User: A tryptophan, with a second one nearby, marks the site on this thioesterase domain-containing protein from Sordariomycetes.

The target is: MSDPTSTDNPRKTLKEGSPEDKVKAWLQITQDESGSSKQGDWMNTLIPHLRLVSTNPEGPHPSCVFSYTVQPDNCNRLKNLHGGCAATLFDWCTTLPIALVNKPGFWQHLGVSRTLNVTYMRPVPVGTEVLIECSITQIGRKLASLHGSMRRKSDKLLLATAEHGKVNIDADLAKI

The starting minibinder, 64 residues long, is: SEEVEALSPDQKEILAFVLSHPKLTFEEILDDKMSDKELGKMVMILNNSPSFLSAVMKEREAQQ

The predicted pose of the binder on its target:
């Protein structure tokens, strides 16, 4: 079978992969272009354009960087990235650093969102390539605090930030 | 119930799938019974919908 660092078998990689390979596996699983979601699902028109740039699993604040180029379908009438799309990107992108440190018995299923606070500082025109810089501020057995920033790739200008609070549900899922 | 009535069609389908495996925990269903595509969809639903998890927990307790 394939190399264990590959995403050829994403289910095995989610449990046994290196930190970076686990992030790649979660991206692969959620980037299914023919998903069973209904028409107009932001996940089907937004997430496939998300690319992993780098990971840093070390230190007290494990982190990921993603890139995304603003698509016409994800814009408001002024041809800027829709605020809801930006929030969706932050919600998922800031969750993915958890995969750098998770394992069976510890945030295996990435938890559920409890709070998401997005601050929009500048409009993001269609066609802009952005970097979404995501890190774990704090993670314990039950709660995680995650941070994200969205920057224009060309000059690193800060466009938006997010604070994301999540709750681990592994214990709940095991009991029901 | 009101929680089940509020679920989307996709959420109701997944709830029904979970309830069709009364001898397995929700975790076992996620790990052993769902395809990769179904798991990806499920993770997104769980991440975005605390009411879905509440509905699943309530219906599973009723299966006792």
């Amino acid at each position: 079978m394939s190399d264990p660092t590959s995403t050829d078998n994403p289910r095995k990689t989610l449990k046994e992969g290196s930190p970076e390979d686990k992030v790649k596996a979660w991206l692969q699983i959620t980037q299914d272009e023919s998903g069973s979601s209904k028409q107009g699902d932001w996940m089907n028109t937004l997430i496939p354009h998300l690319r992993l740039v780098s990971t840093n699993p070390e230190g007290p604040h494990p982190s990921c960087v993603f890139s995304y180029t603003v698509q016409p379908d994800n814009c408001n009438r002024l041809k800027n990235l829709h605020g809801g799309c930006a929030a969706t990107l932050f919600d998922w992108c800031t969750t993915l650093p958890i995969a750098l440190v998770n394992k069976p018995g510890f945030w295996q299923h990435l938890g559920v969102s409890r709070t998401l606070n997005v601050t929009y500082m500048r409009p993001v025109p269609v066609g802009t390539e952005v970097l979404i810089e995501c890190s774990i501020t704090q993670i314990g057995r039950k709660l995680a605090s995650l941070h994200g920033s969205m920057r224009r790739k060309s000059d690193k200008l800060l466009l938006a930030t997010a604070e994301h609070g999540k709750v681990n549900i592994d214990a709940d899922l095991a009991k029901i | 119930s009101e929680e089940v009535e509020a679920l989307s069609p996709d959420q109701k389908e997944i709830l029904a799938f979970v309830l069709s495996h009364p001898k397995l925990t929700f975790e076992e269903i996620l790990d052993d019974k769902m395809s990769d595509k179904e798991l990806g969809k499920m993770v997104m639903i769980l991440n975005n919908s605390p009411s879905f998890l509440s509905a699943v927990m309530k219906e599973r307790e009723a299966q006792q």

How should I read its mutants?

Advisor: Each is compared with the incumbent, the best design so far. All structures and binding outcomes here are computed predictions, not observations.

User: Binder Thr25 rests against target Ala174 and Ile176, while Gly40 grazes target Ile29 and Thr30. Is T25S with G40A harmful or helpful?

Advisor: Harmful, by prediction. The mutant has no reliable bound arrangement, and neither change can be blamed separately.

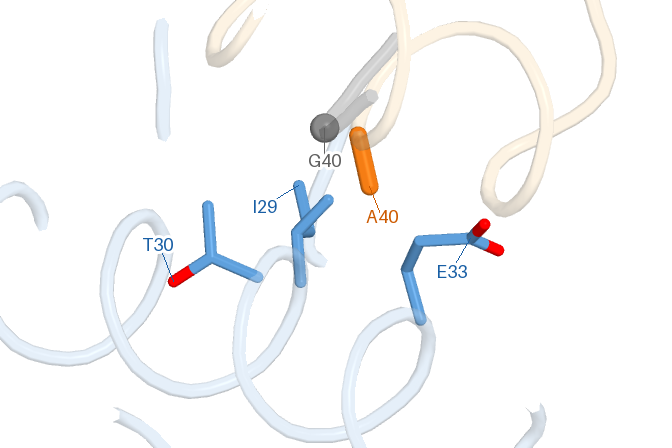
G40A near target Ile29, Thr30 and Glu33, with the old side chain gray, the new one orange and target residues blue. Each close-up shows one of several predicted models, with close polar atoms joined by dashes; the text goes by what most predictions agree on, which may be fewer bonds.

User: T25S alone, beside target Ala174 and Ile176: keep or toss, binding-wise?

Advisor: Toss; predicted binding worsens. Its placement is uncertain, but threonine's methyl group may supply packing that serine lacks.

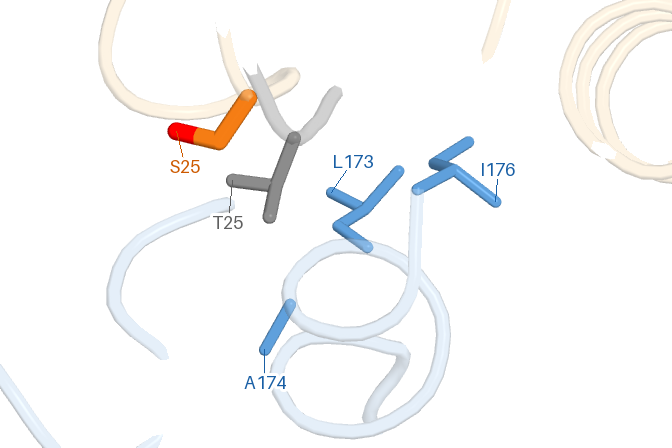
T25S beside target Leu173, Ala174 and Ile176.

User: Binder Met44 lies against target Thr30, Met43 and Trp92, and Asn48 brushes target Asp91. Would M44V with N48Y hurt how this binder sticks?

Advisor: Yes, it's predicted to hurt badly, leaving no dependable fit. Valine may lack methionine's reach, or tyrosine may crowd the site.

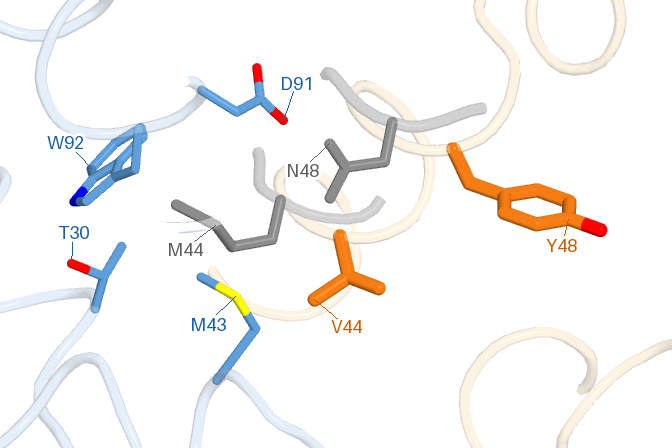
M44V and N48Y laid onto the incumbent's pose, with target Thr30, Met43, Asp91 and Trp92.

User: Binder Phe26 touches target Leu173 and Ile176, pairing backbones with the latter. Does F26W weaken binding?

Advisor: Yes, greatly, in the prediction. No convincing complex emerges; the larger ring is probably too bulky here.

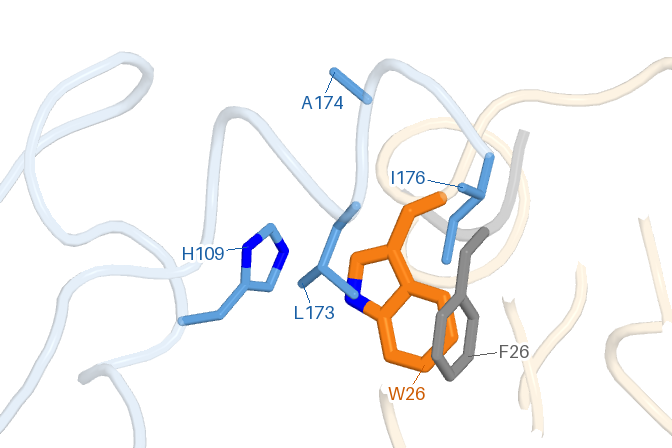
F26W overlaid on the incumbent's pose, near target Leu173 and Ile176.

User: Binder Asn47 hydrogen-bonds to target Asp91, Ser113 and Lys166. Comment on whether N47D, with T25S beside target Ala174 and Ile176, favours or disfavours binding.

Advisor: The pair disfavours predicted binding, and its contacts are unclear. Aspartate might repel target Asp91, but T25S already hurts alone.

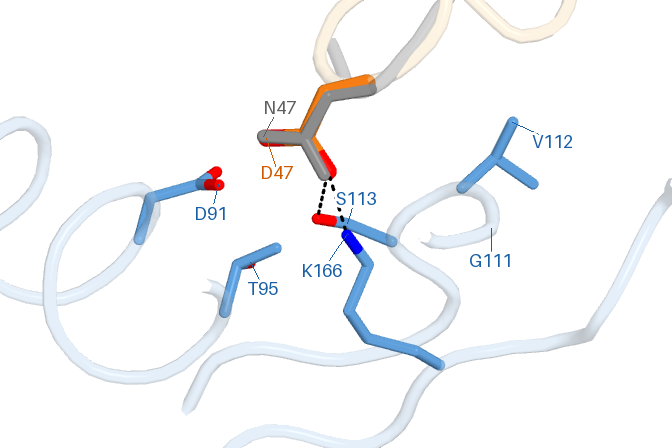
N47D among target Asp91, Thr95, Ser113 and Lys166.

User: Binder Leu39 nestles against target Arg11 and Trp26. Does L39E retain less affinity than the incumbent?

Advisor: Yes, far less is expected. The model cannot place it reliably; burying a charge against tryptophan is probably costly, even with arginine nearby.

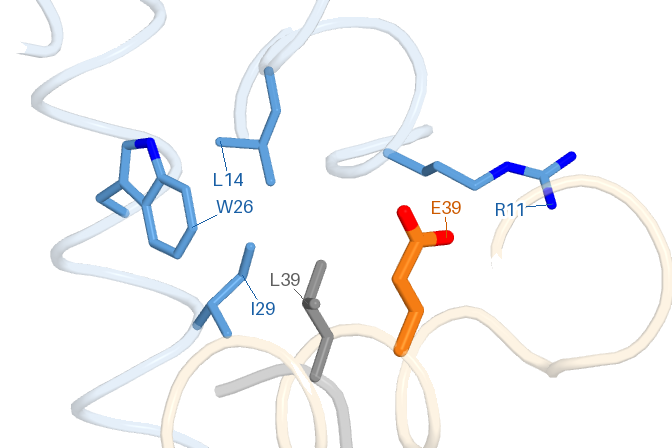
L39E with target Arg11, Leu14, Trp26 and Ile29.

User: Binder Glu38 has no lasting contact with the target. Is E38Q harmful or helpful?

Advisor: Helpful, the model suggests, so this becomes the incumbent. Gln38 makes no lasting contact either. Binder Glu27 leaves target His109, and binder Asp10 nears the like-charged target Asp41; neither explains the gain.

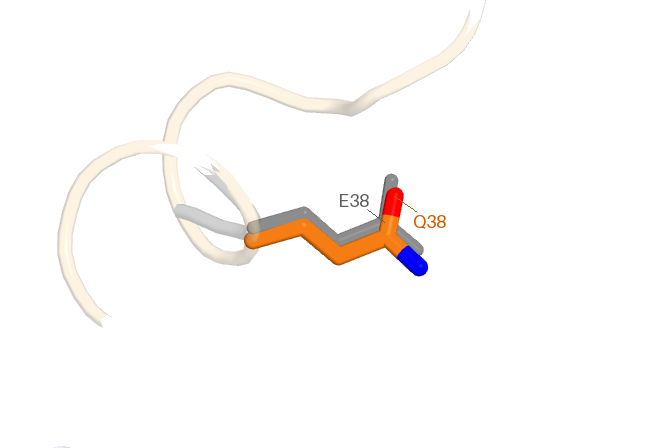
E38Q, with no target residue close enough to draw.

User: Binder Glu27 touches target Leu173 and Ala174, and Met44 meets target Thr30, Met43, Ile47 and Trp92. E27M with M44H: keep or toss?

Advisor: Toss; computed binding worsens. Met27 adds target His109 and Asp170, while His44 loses target Ile47. Polar histidine may suit that greasy patch poorly, though either change could be responsible.

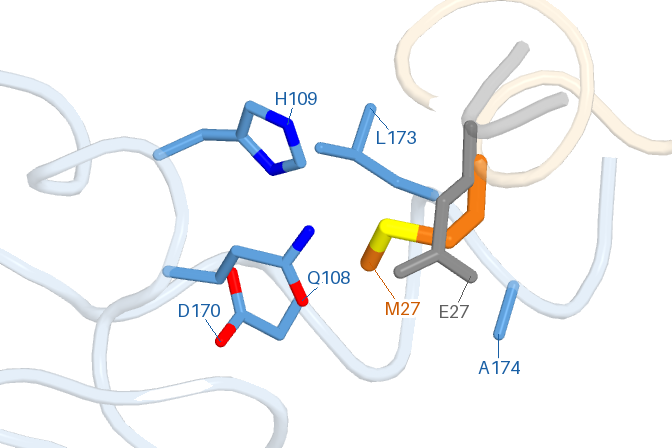
E27M near target His109, Asp170, Leu173 and Ala174.

User: Binder Glu27 also shares a backbone hydrogen bond with target Leu173. Would E27V hurt binding?

Advisor: Yes, it's predicted to hurt. That bond disappears, valine only skims target His109 and Ala174, and binder Thr25 loses target Ala174. Branching near the backbone may distort this helix.

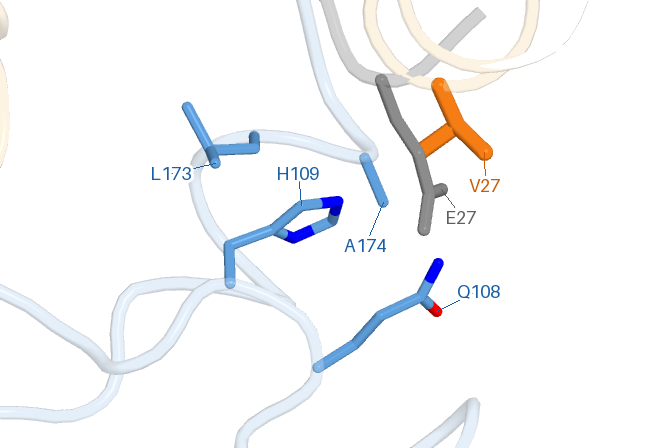
E27V near target His109, Leu173 and Ala174.

User: Binder Gly40 lies just within reach of target Ile29 and Thr30. Does G40K weaken binding?

Advisor: Yes, sharply, as modelled. There is no trustworthy arrangement to inspect, but lysine probably lacks room where the helices meet.

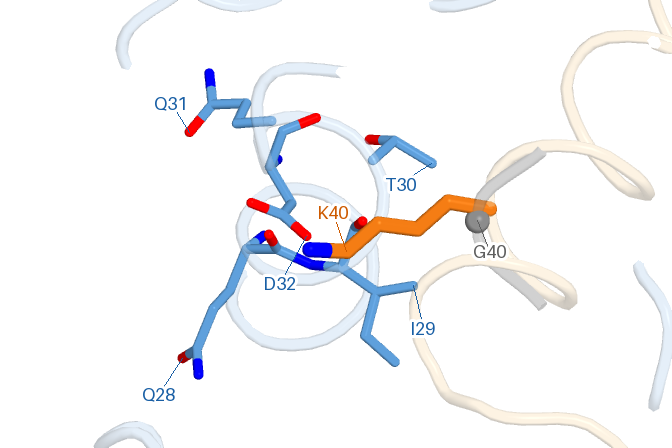
G40K laid onto the incumbent's pose, by target Ile29, Thr30 and Asp32.

User: Binder Glu27 contacts target Leu173 and Ala174, while Asn48 scarcely reaches target Met43 and Asp91. Does E27A with N48R favour or disfavour binding?

Advisor: It favours predicted binding, and both changes carry forward. Ala27 keeps its backbone bond to target Leu173. Arg48 leans on target Met43 and hydrogen-bonds to target Thr88, and binder Leu39 gains target Ile29. Alanine's helix preference or arginine's reach could be responsible.

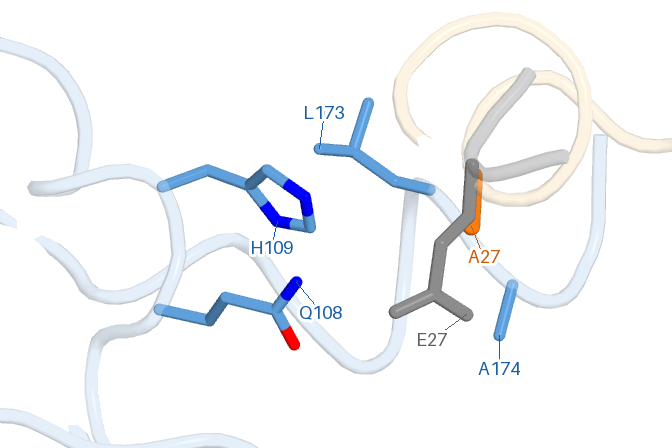
E27A near target His109, Leu173 and Ala174.

User: Binder Lys37 now hydrogen-bonds to the backbone of target Ser34. Does K37R retain less affinity than the incumbent?

Advisor: No, about the same is predicted, so lysine stays. Arginine forms a salt bridge with target Glu33, perhaps trading one polar contact for a comparable one.

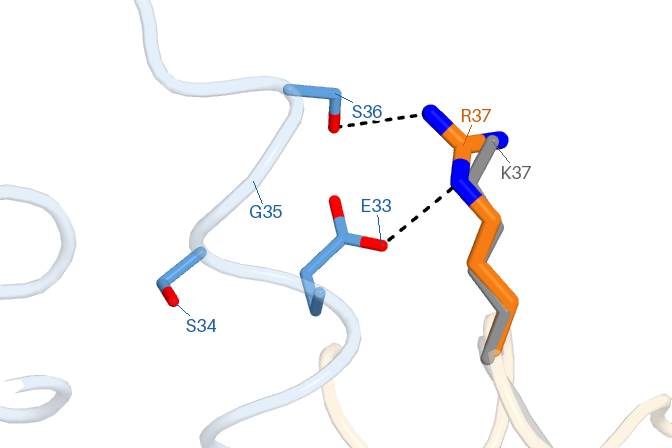
K37R beside target Glu33 and Ser34.

User: Binder Phe26 meets target Leu173 and Ile176 through both packing and backbone hydrogen bonds. Is F26V harmful or helpful?

Advisor: Very helpful, by prediction, making this the incumbent. Valine preserves those contacts, binder Lys37 gains a salt bridge to target Asp32, and binder Asn47 regains backbone pairing with target Ser113. A compact side chain may let the whole binder settle better.

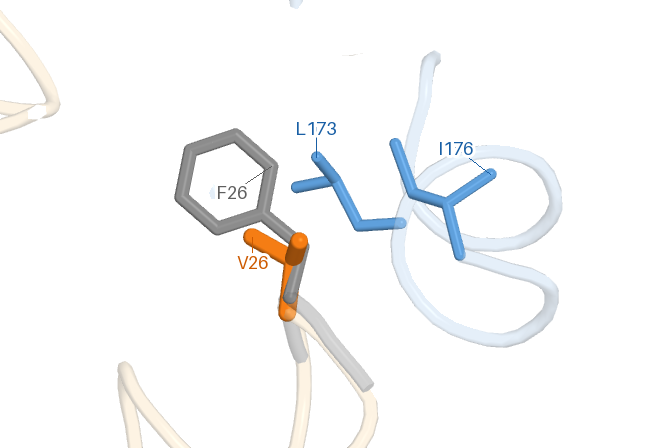
F26V against target Leu173 and Ile176.

User: Binder Val26 now holds target Leu173 and Ile176. V26Y: keep or toss?

Advisor: Toss; modelled binding worsens greatly. Tyrosine touches both but loses the backbone bond to target Leu173, and binder Ala27 leaves target Ala174. Aromatic bulk again seems to fit poorly.

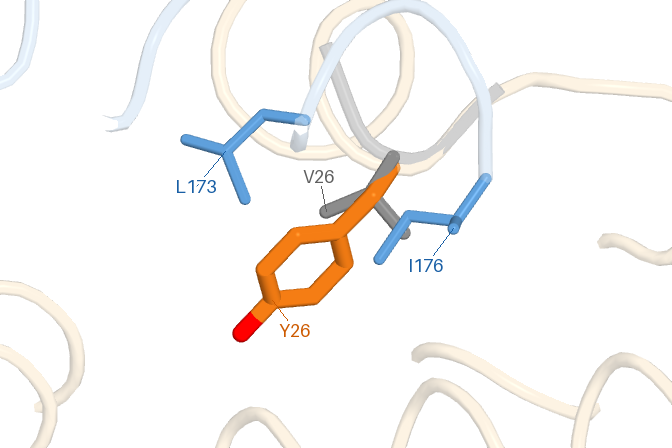
V26Y against target Leu173 and Ile176.

User: Binder Leu30 touches target His109, and its backbone hydrogen-bonds to target Arg11; binder Ala55 has no consistent target partner. Would L30M with A55I hurt binding?

Advisor: No, it's predicted to help, and both carry forward. Met30 keeps those contacts and reaches target Leu173, as does binder Leu46, although binder Lys37 loses its salt bridge. Ile55 still lacks a partner. Fuller hydrophobic packing is a plausible reason, but neither change is isolated.

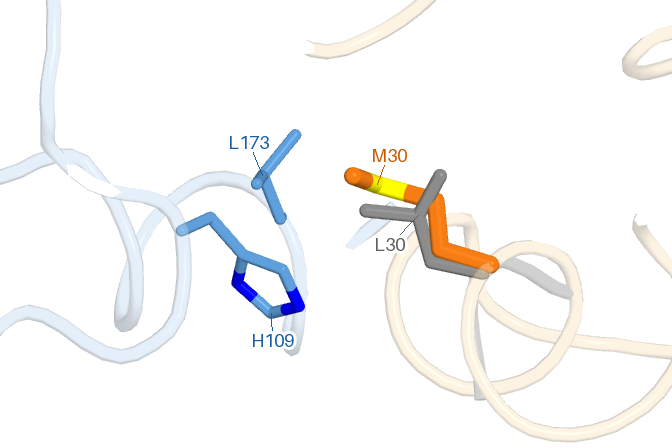
L30M with target His109 and Leu173.

User: Binder Thr25 now rests only on target Ala174. Does T25I weaken binding?

Advisor: Yes, a large loss is predicted, with no clear docking. Threonine's hydroxyl may stabilize the start of the following helix, which isoleucine's side chain cannot do by hydrogen bonding.

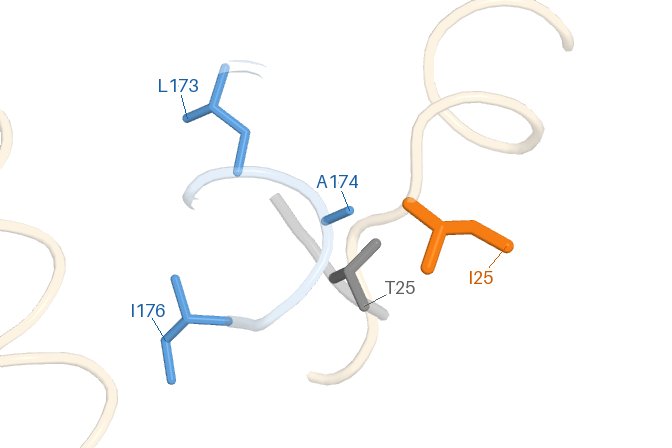
T25I overlaid on the incumbent's pose, beside target Leu173, Ala174 and Ile176.

User: Binder Asp36 forms a salt bridge with target Arg11 and touches target Ile29; binder Asn47 hydrogen-bonds to target Asp91, Thr95, Ser113 and Lys166. Comment on whether D36W with N47W favours or disfavours binding.

Advisor: It disfavours binding in the model. Trp36 spreads over target Pro10, Arg11, Leu14 and Ile29, and Trp47 reaches target Trp26 and Trp92, among others. The added packing apparently cannot repay the lost salt bridge and hydrogen bonds, though each change's share is unknown.

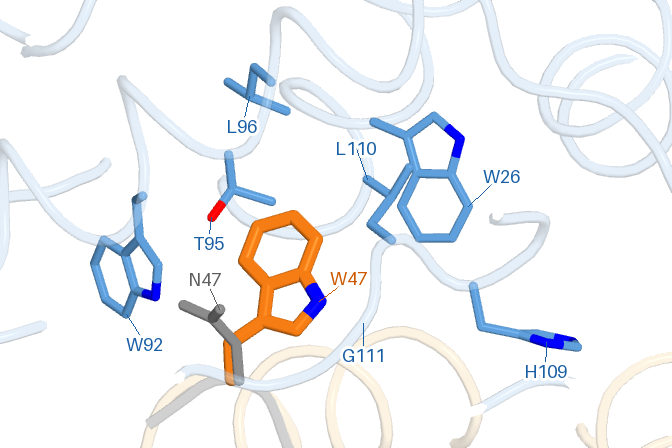
N47W among target Trp26, Trp92, Thr95 and Leu110.

User: Binder Thr25 touches target Ala174, and binder Asn47 holds that same polar network. Does T25R with N47L retain less affinity than the incumbent?

Advisor: No, expected affinity is about the same, and the incumbent stays. Arg25 adds target Ile176 and a hydrogen bond to the backbone of target Lys175. Leu47 exchanges the network for packing against target Asp91 and Trp92. A gain may offset a loss, or both changes may be neutral.

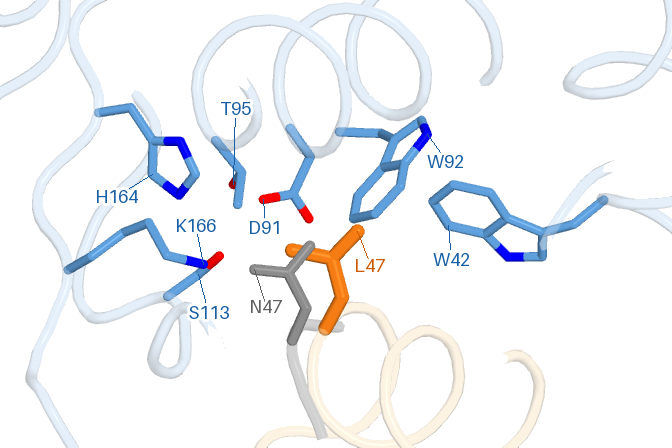
N47L among target Asp91, Trp92, Ser113 and Lys166.

User: Which design ranks best overall?

Advisor: The one carrying F26V, E27A, L30M, E38Q, N48R and A55I. It is predicted to bind far better than the start, with a confidently modelled interface.

Its sequence is: SEEVEALSPDQKEILAFVLSHPKLTVAEIMDDKMSDKQLGKMVMILNRSPSFLSIVMKEREAQQ

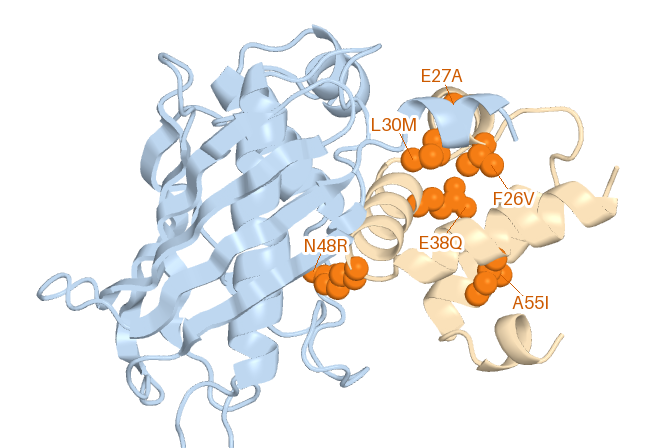
The final complex, target pale blue and binder pale orange, with side chains that differ from the start as orange spheres.

User: What does this target want from a binder?

Advisor: The predictions favour compact residues at binder positions 26 and 27, pairing backbones with the target's Leu173 to Ile176 stretch. Valine at 26 has the clearest support. Binder Leu39, Val43 and Met44 supply hydrophobic cover for the patch around target Trp26 and Trp92. Binder Asp36 pairs with target Arg11, and binder Asn47 serves the polar pocket around target Asp91, though leucine is tolerated there alongside T25R.

On the binder, Ala27 with Arg48, and Met30 with Ile55, are supported only as pairs, while Gln38 is favoured for no evident reason. The predictions argue against aromatics at 26, valine at 27, serine or isoleucine at 25, a negative charge at 39 and a long side chain in place of Gly40.